# Fitting a nanobody to an ArsR family regulator

A lone tyrosine sits among three arginines on one helix of our target, an ArsR family transcriptional regulator from Thermococci. Facing it is a 115-residue nanobody. All structures and binding outcomes here are computed, not measured.

Target sequence: MHFALPESAEKVLEILEASGALSSRELSLKSRMPERTIRYALRILKEKGFVEEIYLLGDTRKRRYKLKAARDALCFV

Starting nanobody: QVQLQESGGGLVQAGGSLRLSCAVSGIPSNDYFMYWYRQAPGKQRELVAIILDNGRTNYADSAKGRFTISRDNTKNTVYLQMDNLKPEDTAVYYCNADDDDGEYWGQGTQVTVSS

Predicted complex (target, then binder):
């Protein structure tokens, strides 16, 4: 773990836990944080192994993000 | 067409310096973020440095104090100044960019640090 986790990332994790897979725009709307703030948080979360990118069938232009499986969460510390 | 093109790699002695460049074309605005990754033989690709559209930066612990990421928006170019290089810095260095529409990768530039 080489990068500090920003405070915005904690909010992103809460929303993904409650709502499932979401796009960065949906995360921005639900969190009331700018999309650029969400983009940065998601990059750090992805690098730390907290979230993964997915693409839904029929929605090929926009990435969505979801929490990784629970066993990956054991690496948070 | 978005294109990222790295340059500036090469062979350097330990303790030396290199400056990598990443020329960005095809992104119509300056609101993209830029990242430098590296991948040593037999290892996973790792994030080294981040520069945001507003110029804020962040670094991996292994790069802190030795590497400096910067950007020149008038030239659409991002730099990685690498000082006090060590043999463990030997890797292919990739630039990566994202905006709200997508993520883009360069093809990489080799950095080799000899003792």
């Amino acid at each position: 773990m080489h990068f500090a986790l920003p405070e915005s990332a904690e909010k992103v994790l809460e929303i993904l836990e409650a709502s499932g897979a979401l796009s960065s725009r949906e995360l921005s709307l639900k969190s009331r944080m700018p999309e650029r703030t969400i983009r940065y948080a998601l990059r750090i979360l992805k690098e730390k192994g907290f979230v993964e990118e997915i693409y839904l069938l029929g929605d090929t232009r926009k990435r969505r993000y979801k929490l990784k499986a629970a066993r990956d969460a054991l690496c948070f510390v | 067409q978005v294109q990222l093109q790295e340059s500036g790699g090469g062979l350097v002695q330990a303790g030396g310096s290199l400056r990598l460049s990443c020329a960005v074309s095809g992104i119509p605005s300056n609101d993209y973020f830029m990242y430098w990754y590296r991948q040593a033989p037999g290892k996973q690709r790792e994030l080294v440095a981040i520069i945001l559209d507003n110029g804020r930066t962040n670094y991996a612990d292994s790069a802190k104090g030795r590497f400096t990421i910067s950007r020149d928006n008038t030239k659409n170019t991002v730099y990685l100044q690498m000082d006090n290089l060590k043999p463990e810095d030997t890797a292919v260095y990739y630039c990566n960019a994202d905006d709200d529409d997508g993520e883009y990768w360069g093809q990489g530039t080799q950095v080799t640090v000899s003792s």

Each design mutates the parent sequence, meaning the best nanobody so far. Numbering runs sequentially along each chain, not by an antibody scheme, and residues are the nanobody's unless marked as the target's.

## 1. Tyrosine in place of Leu52

Problem: Leu52, in the CDR2 binding loop, rests against target Tyr40. How does tyrosine affect recognition?

Solution: Predicted recognition suffers badly, and no reliable binding pose emerges. The larger ring may not fit beside the target helix.

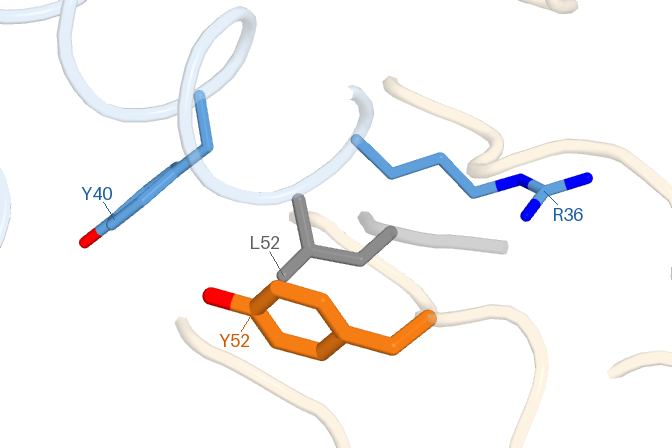
Tyrosine (new, orange) in place of Leu52 (old, gray), with target Arg36 and Tyr40 (blue). Each close-up shows one of several predicted models, with close polar atoms joined by dashes; the description keeps to bonds found in a majority of the models.

## 2. Methionine in place of Tyr32

Problem: Tyr32, in CDR1, grazes target Arg39. Could methionine weaken the interaction?

Solution: Unlikely; predicted binding stays similar, so the parent sequence stands. Met32 finds no lasting partner and, although contacts shift elsewhere, the position seems peripheral.

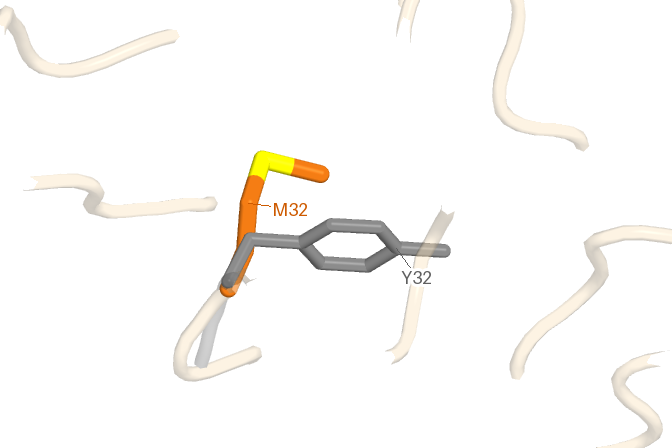
Methionine in place of Tyr32, with the parent overlaid on the new pose.

## 3. Serine in place of Asn96

Problem: Asn96, in CDR3, hydrogen-bonds to target Arg43. Verdict on serine?

Solution: Detrimental, by prediction. Serine keeps that bond, but Tyr37 loses hold of target Glu47, so the shorter side chain may shift how the nanobody sits.

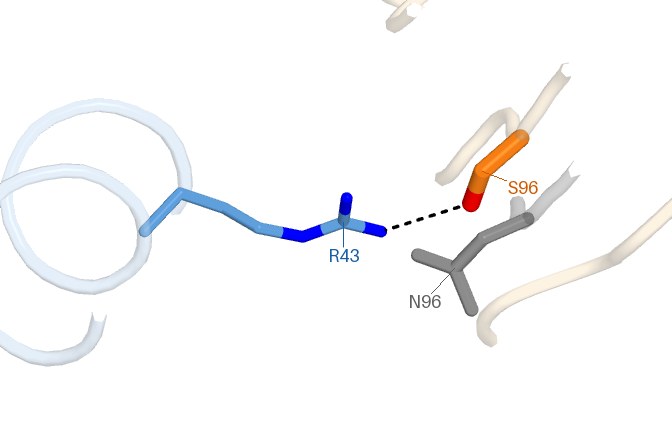
Serine in place of Asn96, beside target Arg43.

## 4. Glutamate in place of Asp100

Problem: Asp100, in CDR3, forms a salt bridge with target Arg39 but lies against the target's similarly charged Glu35. How would we characterise glutamate here?

Solution: Unfavourable: modelled binding suffers. Glu100 only brushes target Arg39, suggesting that its extra length misplaces the charge.

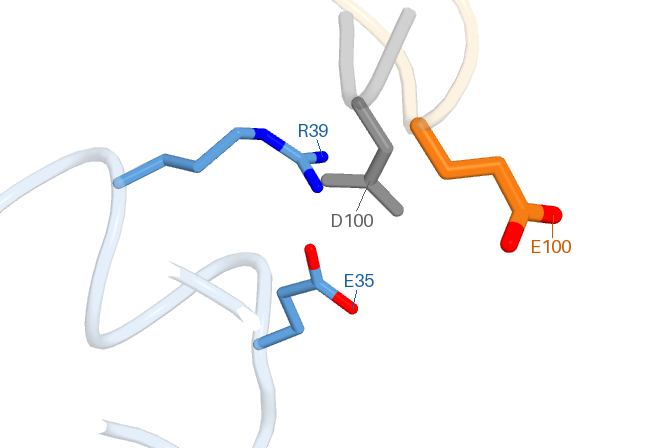
Glutamate in place of Asp100, with target Glu35 and Arg39.

## 5. Phenylalanine in place of Tyr59

Problem: Tyr59, in CDR2, skims target His2 and Phe3. Suppose we introduce phenylalanine: what happens?

Solution: Predicted binding stays put, as does the parent sequence. The ring still skims target Phe3, so the hydroxyl looks dispensable.

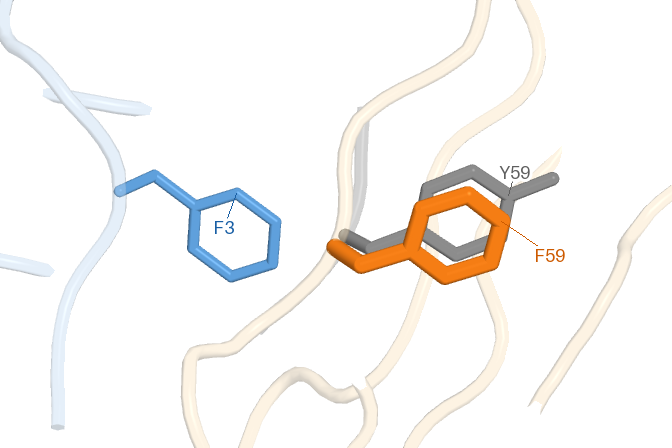
Phenylalanine in place of Tyr59, near target Phe3.

## 6. Aspartate, tryptophan and glycine in place of Tyr32, Tyr35 and Asp98

Problem: Tyr32 grazes target Arg39, Tyr35 leans on target Arg43, and CDR3's Asp98 touches the first arginine and salt-bridges the second. What if we go with all three mutations?

Solution: Predicted binding gets much weaker, with no dependable pose. Added bulk or a lost salt bridge could be responsible, but the mutations cannot be separated here.

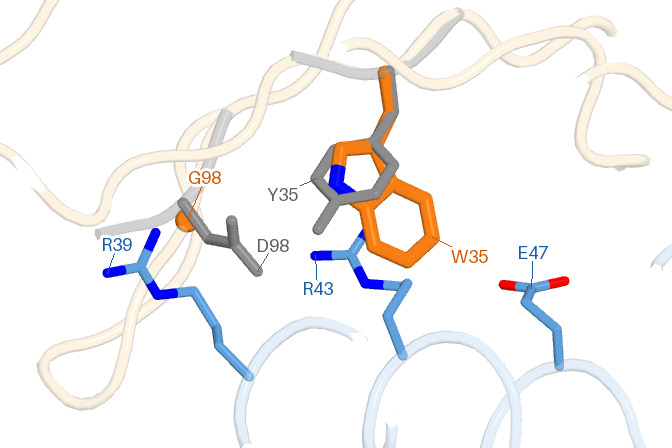
Glycine in place of Asp98 and tryptophan in place of Tyr35, overlaid on the parent's pose with target Arg39, Arg43 and Glu47.

## 7. Isoleucine in place of Asp53

Problem: Asp53, in CDR2, pairs its charge with target Arg36. What does isoleucine do to recognition?

Solution: Recognition is predicted to suffer. Ile53 lies against target Arg36, whose salt bridge passes to Asp31. A bulky, greasy group may be a poor neighbour for that charge.

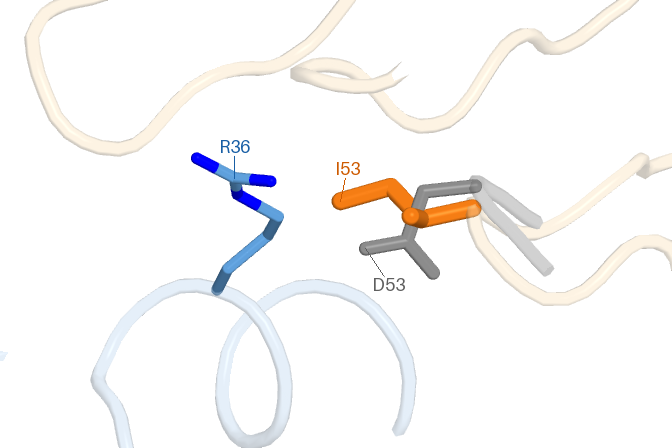
Isoleucine in place of Asp53 by target Arg36, with the parent overlaid on the new pose.

## 8. Glycine in place of Asn30

Problem: Asn30, in CDR1, has no steady partner on the target. Could glycine weaken the interaction?

Solution: Unlikely; it is predicted to strengthen it, and Gly30 joins the parent sequence. Glycine hardly reaches target Arg36, but Asp31's backbone now hydrogen-bonds to that arginine and Tyr35 meets target Tyr40, while Tyr37 releases target Glu47. Extra backbone freedom may let the loop settle better.

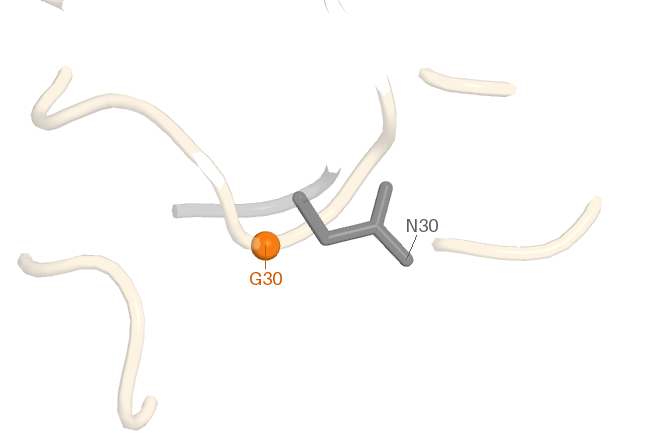
Glycine in place of Asn30, with the parent overlaid on the new pose.

## 9. Glycine in place of Asp53

Problem: Asp53 still salt-bridges target Arg36. Verdict on glycine?

Solution: Neutral in the prediction, and not carried forward. Gly53 makes no lasting contact, so the bridge seems expendable, and isoleucine's earlier cost more likely reflects its greasy bulk.

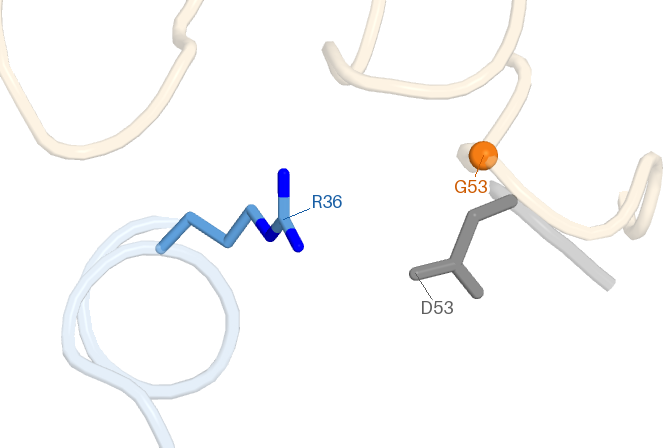
Glycine in place of Asp53, near target Arg36.

## 10. Glutamine in place of Phe33

Problem: Phe33, in CDR1, nestles against target Arg36, Thr37 and Tyr40. How would we characterise glutamine here?

Solution: Strongly unfavourable: predicted binding drops and the pose becomes uncertain. A flexible amide probably cannot replace a flat ring against this helix.

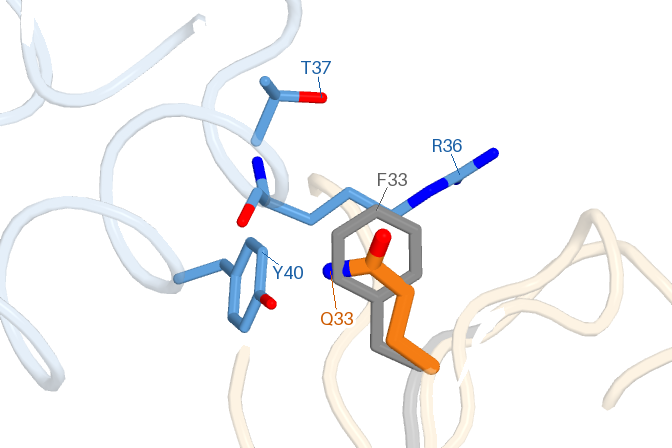
Glutamine in place of Phe33, overlaid on the parent's pose with target Arg36, Thr37 and Tyr40.

## 11. Arginine in place of Asp100

Problem: Asp100 now salt-bridges target Arg36, and its backbone hydrogen-bonds to target Arg39. Suppose we introduce arginine: what happens?

Solution: Predicted binding increases, and Arg100 enters the parent sequence. It forms a salt bridge with target Glu35, and Tyr37 regains target Glu47. Complementing that glutamate, which neither acid at this position can do, plausibly outweighs approaching the target's positive Arg25.

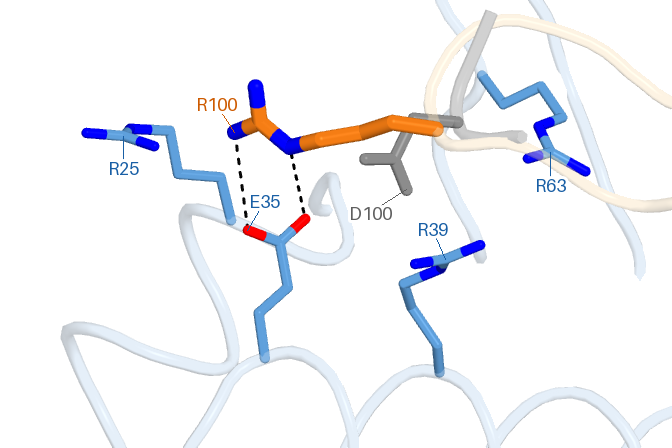
Arginine in place of Asp100 among target Arg25, Glu35, Arg39 and Arg63, with the parent overlaid on the new pose.

## 12. Asparagine in place of Asp98

Problem: Asp98 bridges target Arg43 and Arg63, while its backbone bonds to target Arg39. What if we go with asparagine?

Solution: Modelled binding gets far weaker, leaving no trustworthy pose. Asparagine is nearly the same shape but neutral, which points to charge as the key.

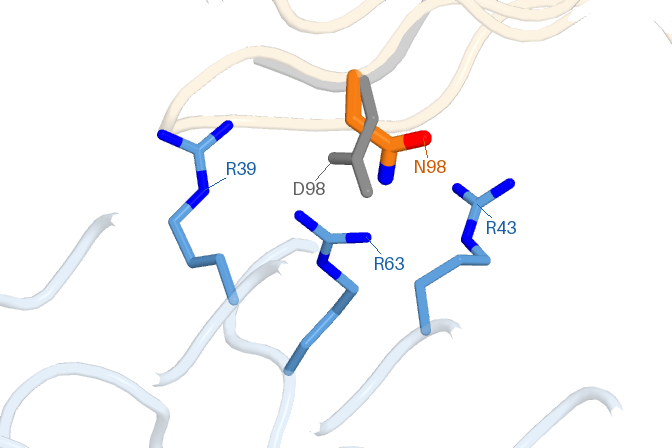
Asparagine in place of Asp98, overlaid on the parent's pose with target Arg39, Arg43 and Arg63.

## 13. Tryptophan, lysine and phenylalanine in place of Phe33, Ile50 and Tyr59

Problem: Phe33 touches target Arg36 and Arg39, Ile50 sits against target Phe3 and Tyr40, and Tyr59 skims target His2 and Phe3. How does this trio affect recognition?

Solution: Predicted recognition suffers severely, and no clear pose emerges. Tryptophan may crowd the helix, or lysine may bury a charge; neither is isolated here.

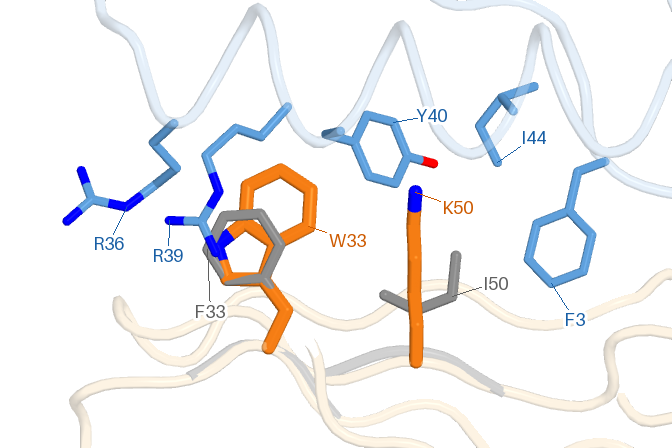
Tryptophan in place of Phe33 and lysine in place of Ile50, overlaid on the parent's pose with target Phe3, Arg36, Arg39, Tyr40 and Ile44.

## 14. Tyrosine in place of Phe33

Problem: Phe33 lies against target Arg36 and Arg39. Could tyrosine weaken the interaction?

Solution: Yes, the predicted loss is large, and the nanobody has no convincing placement. There may be no room or partner for the added hydroxyl.

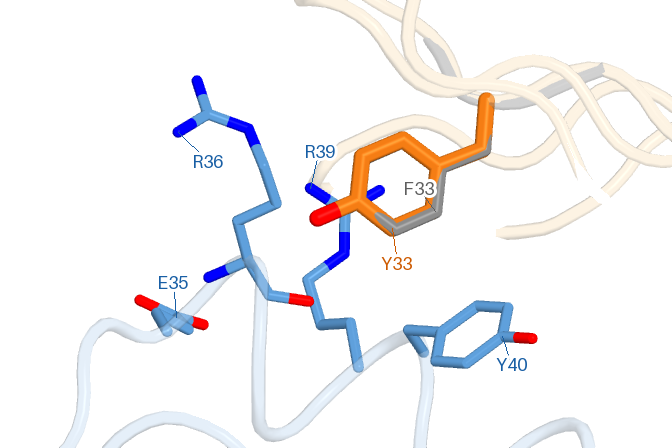
Tyrosine in place of Phe33, overlaid on the parent's pose with target Glu35, Arg36, Arg39 and Tyr40.

## 15. Methionine in place of Glu103

Problem: Glu103, in CDR3, salt-bridges target Arg43 and Lys46 but sits near target Glu53. Verdict on methionine?

Solution: Neutral by prediction, so Glu103 stays. Met103 rests on target Arg43, and that contact, with less repulsion, may offset the lost bridges.

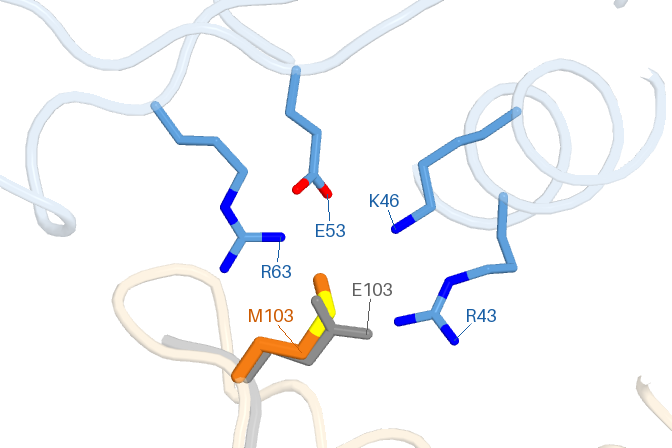
Methionine in place of Glu103, with target Arg43, Lys46, Glu53 and Arg63.

## 16. Valine in place of Phe33

Problem: Phe33's ring spans target Arg36 and Arg39. How would we characterise valine here?

Solution: Very unfavourable: computed binding falls sharply, without a reliable pose. Valine is hydrophobic too, but probably too short to fill the space.

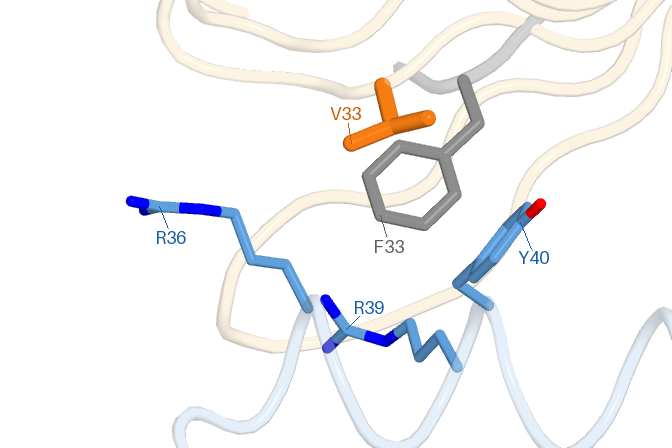
Valine in place of Phe33, overlaid on the parent's pose with target Arg36, Arg39 and Tyr40.

## 17. Alanine, threonine and asparagine in place of Met34, Tyr59 and Gly102

Problem: Met34 has no stable target contact, Tyr59 skims target His2 and Phe3, and CDR3's Gly102 grazes target Arg63. Suppose we introduce all three mutations: what happens?

Solution: Predicted binding increases, and all three join the parent sequence. Asn102's backbone hydrogen-bonds to target Arg63, Thr59 brushes target Phe3, and Ala34 stays out of contact, while Asn96 loses its bond to target Arg43. The new bond may help, but no single mutation can claim the gain.

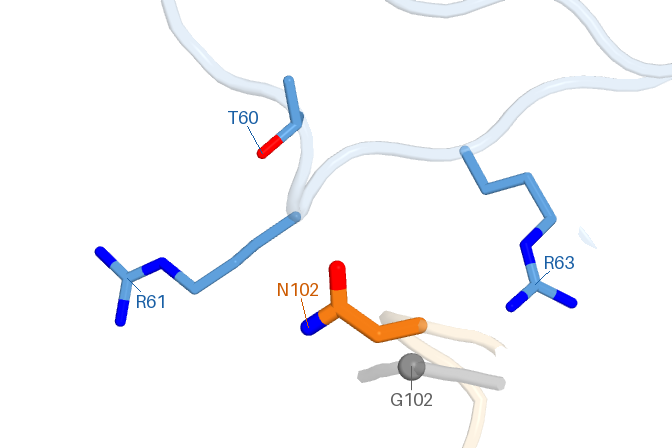
Asparagine in place of Gly102, with target Thr60, Arg61 and Arg63.

## 18. Histidine in place of Asn54

Problem: Asn54, in CDR2, leans on target Arg36. How does histidine affect recognition?

Solution: Predicted recognition looks essentially the same, and Asn54 stays. Histidine keeps the contact, suggesting there is room for either.

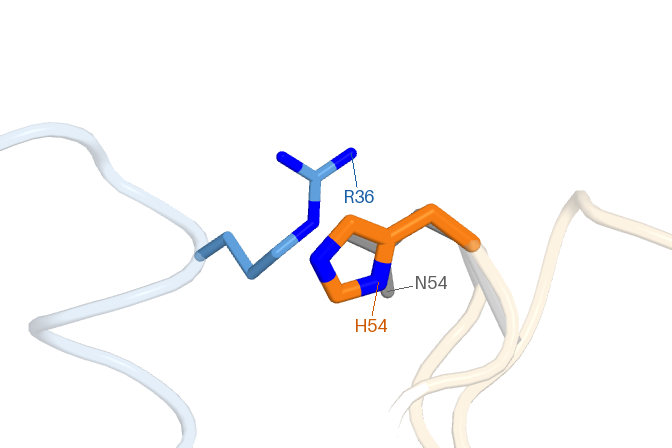
Histidine in place of Asn54, beside target Arg36.

## 19. Serine in place of Asp98

Problem: Asp98 now salt-bridges target Arg39, Arg43 and Arg63, close to target Glu53. What if we go with serine?

Solution: Predicted binding gets much weaker, with no credible pose. As with asparagine, a neutral side chain apparently cannot hold this arginine cluster.

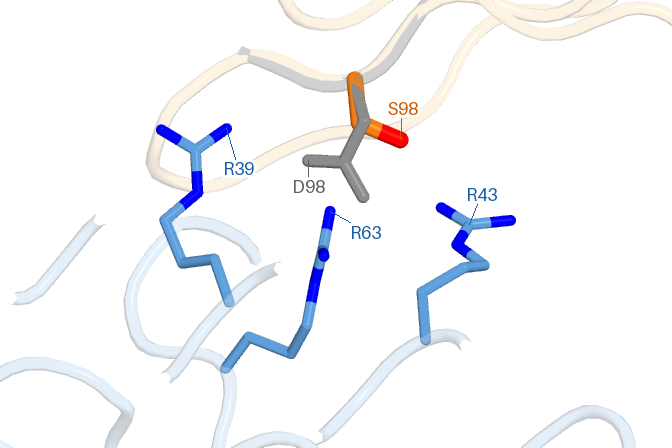
Serine in place of Asp98, overlaid on the parent's pose with target Arg39, Arg43 and Arg63.

## What this target wants

The best nanobody is design 17, predicted to bind far better than the start. It carries Gly30, Ala34, Thr59, Arg100 and Asn102.

Final sequence: QVQLQESGGGLVQAGGSLRLSCAVSGIPSGDYFAYWYRQAPGKQRELVAIILDNGRTNTADSAKGRFTISRDNTKNTVYLQMDNLKPEDTAVYYCNADDRDNEYWGQGTQVTVSS

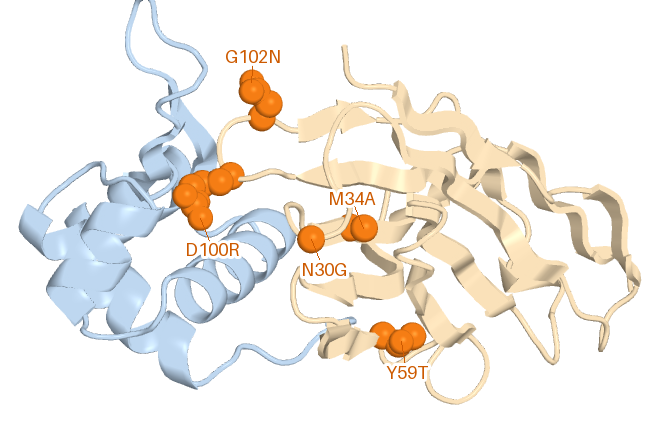
The final complex, with the target pale blue, the nanobody pale orange and mutated side chains as orange spheres.

The predictions favor charges matched to their immediate surroundings: aspartate at 98 for target Arg39, Arg43 and Arg63, but arginine at 100 for target Glu35. They also favor a close hydrophobic fit along the helix, with phenylalanine at 33 and leucine over tyrosine at 52. Nearby, flexible glycine is preferred at 30.

In the final model, Leu47, Ile50, Asn58 and Ala60 gather around target Phe3, while Tyr35 and Tyr37 engage target Arg43, though none is tested alone. Positions 32, 54, 59 and 103 each tolerate a substitution.

The mutations to avoid, by these predictions, are those that neutralise Asp98, replace Phe33 even with tyrosine, put greasy bulk at 53, shorten Asn96 to serine or place glutamate at 100.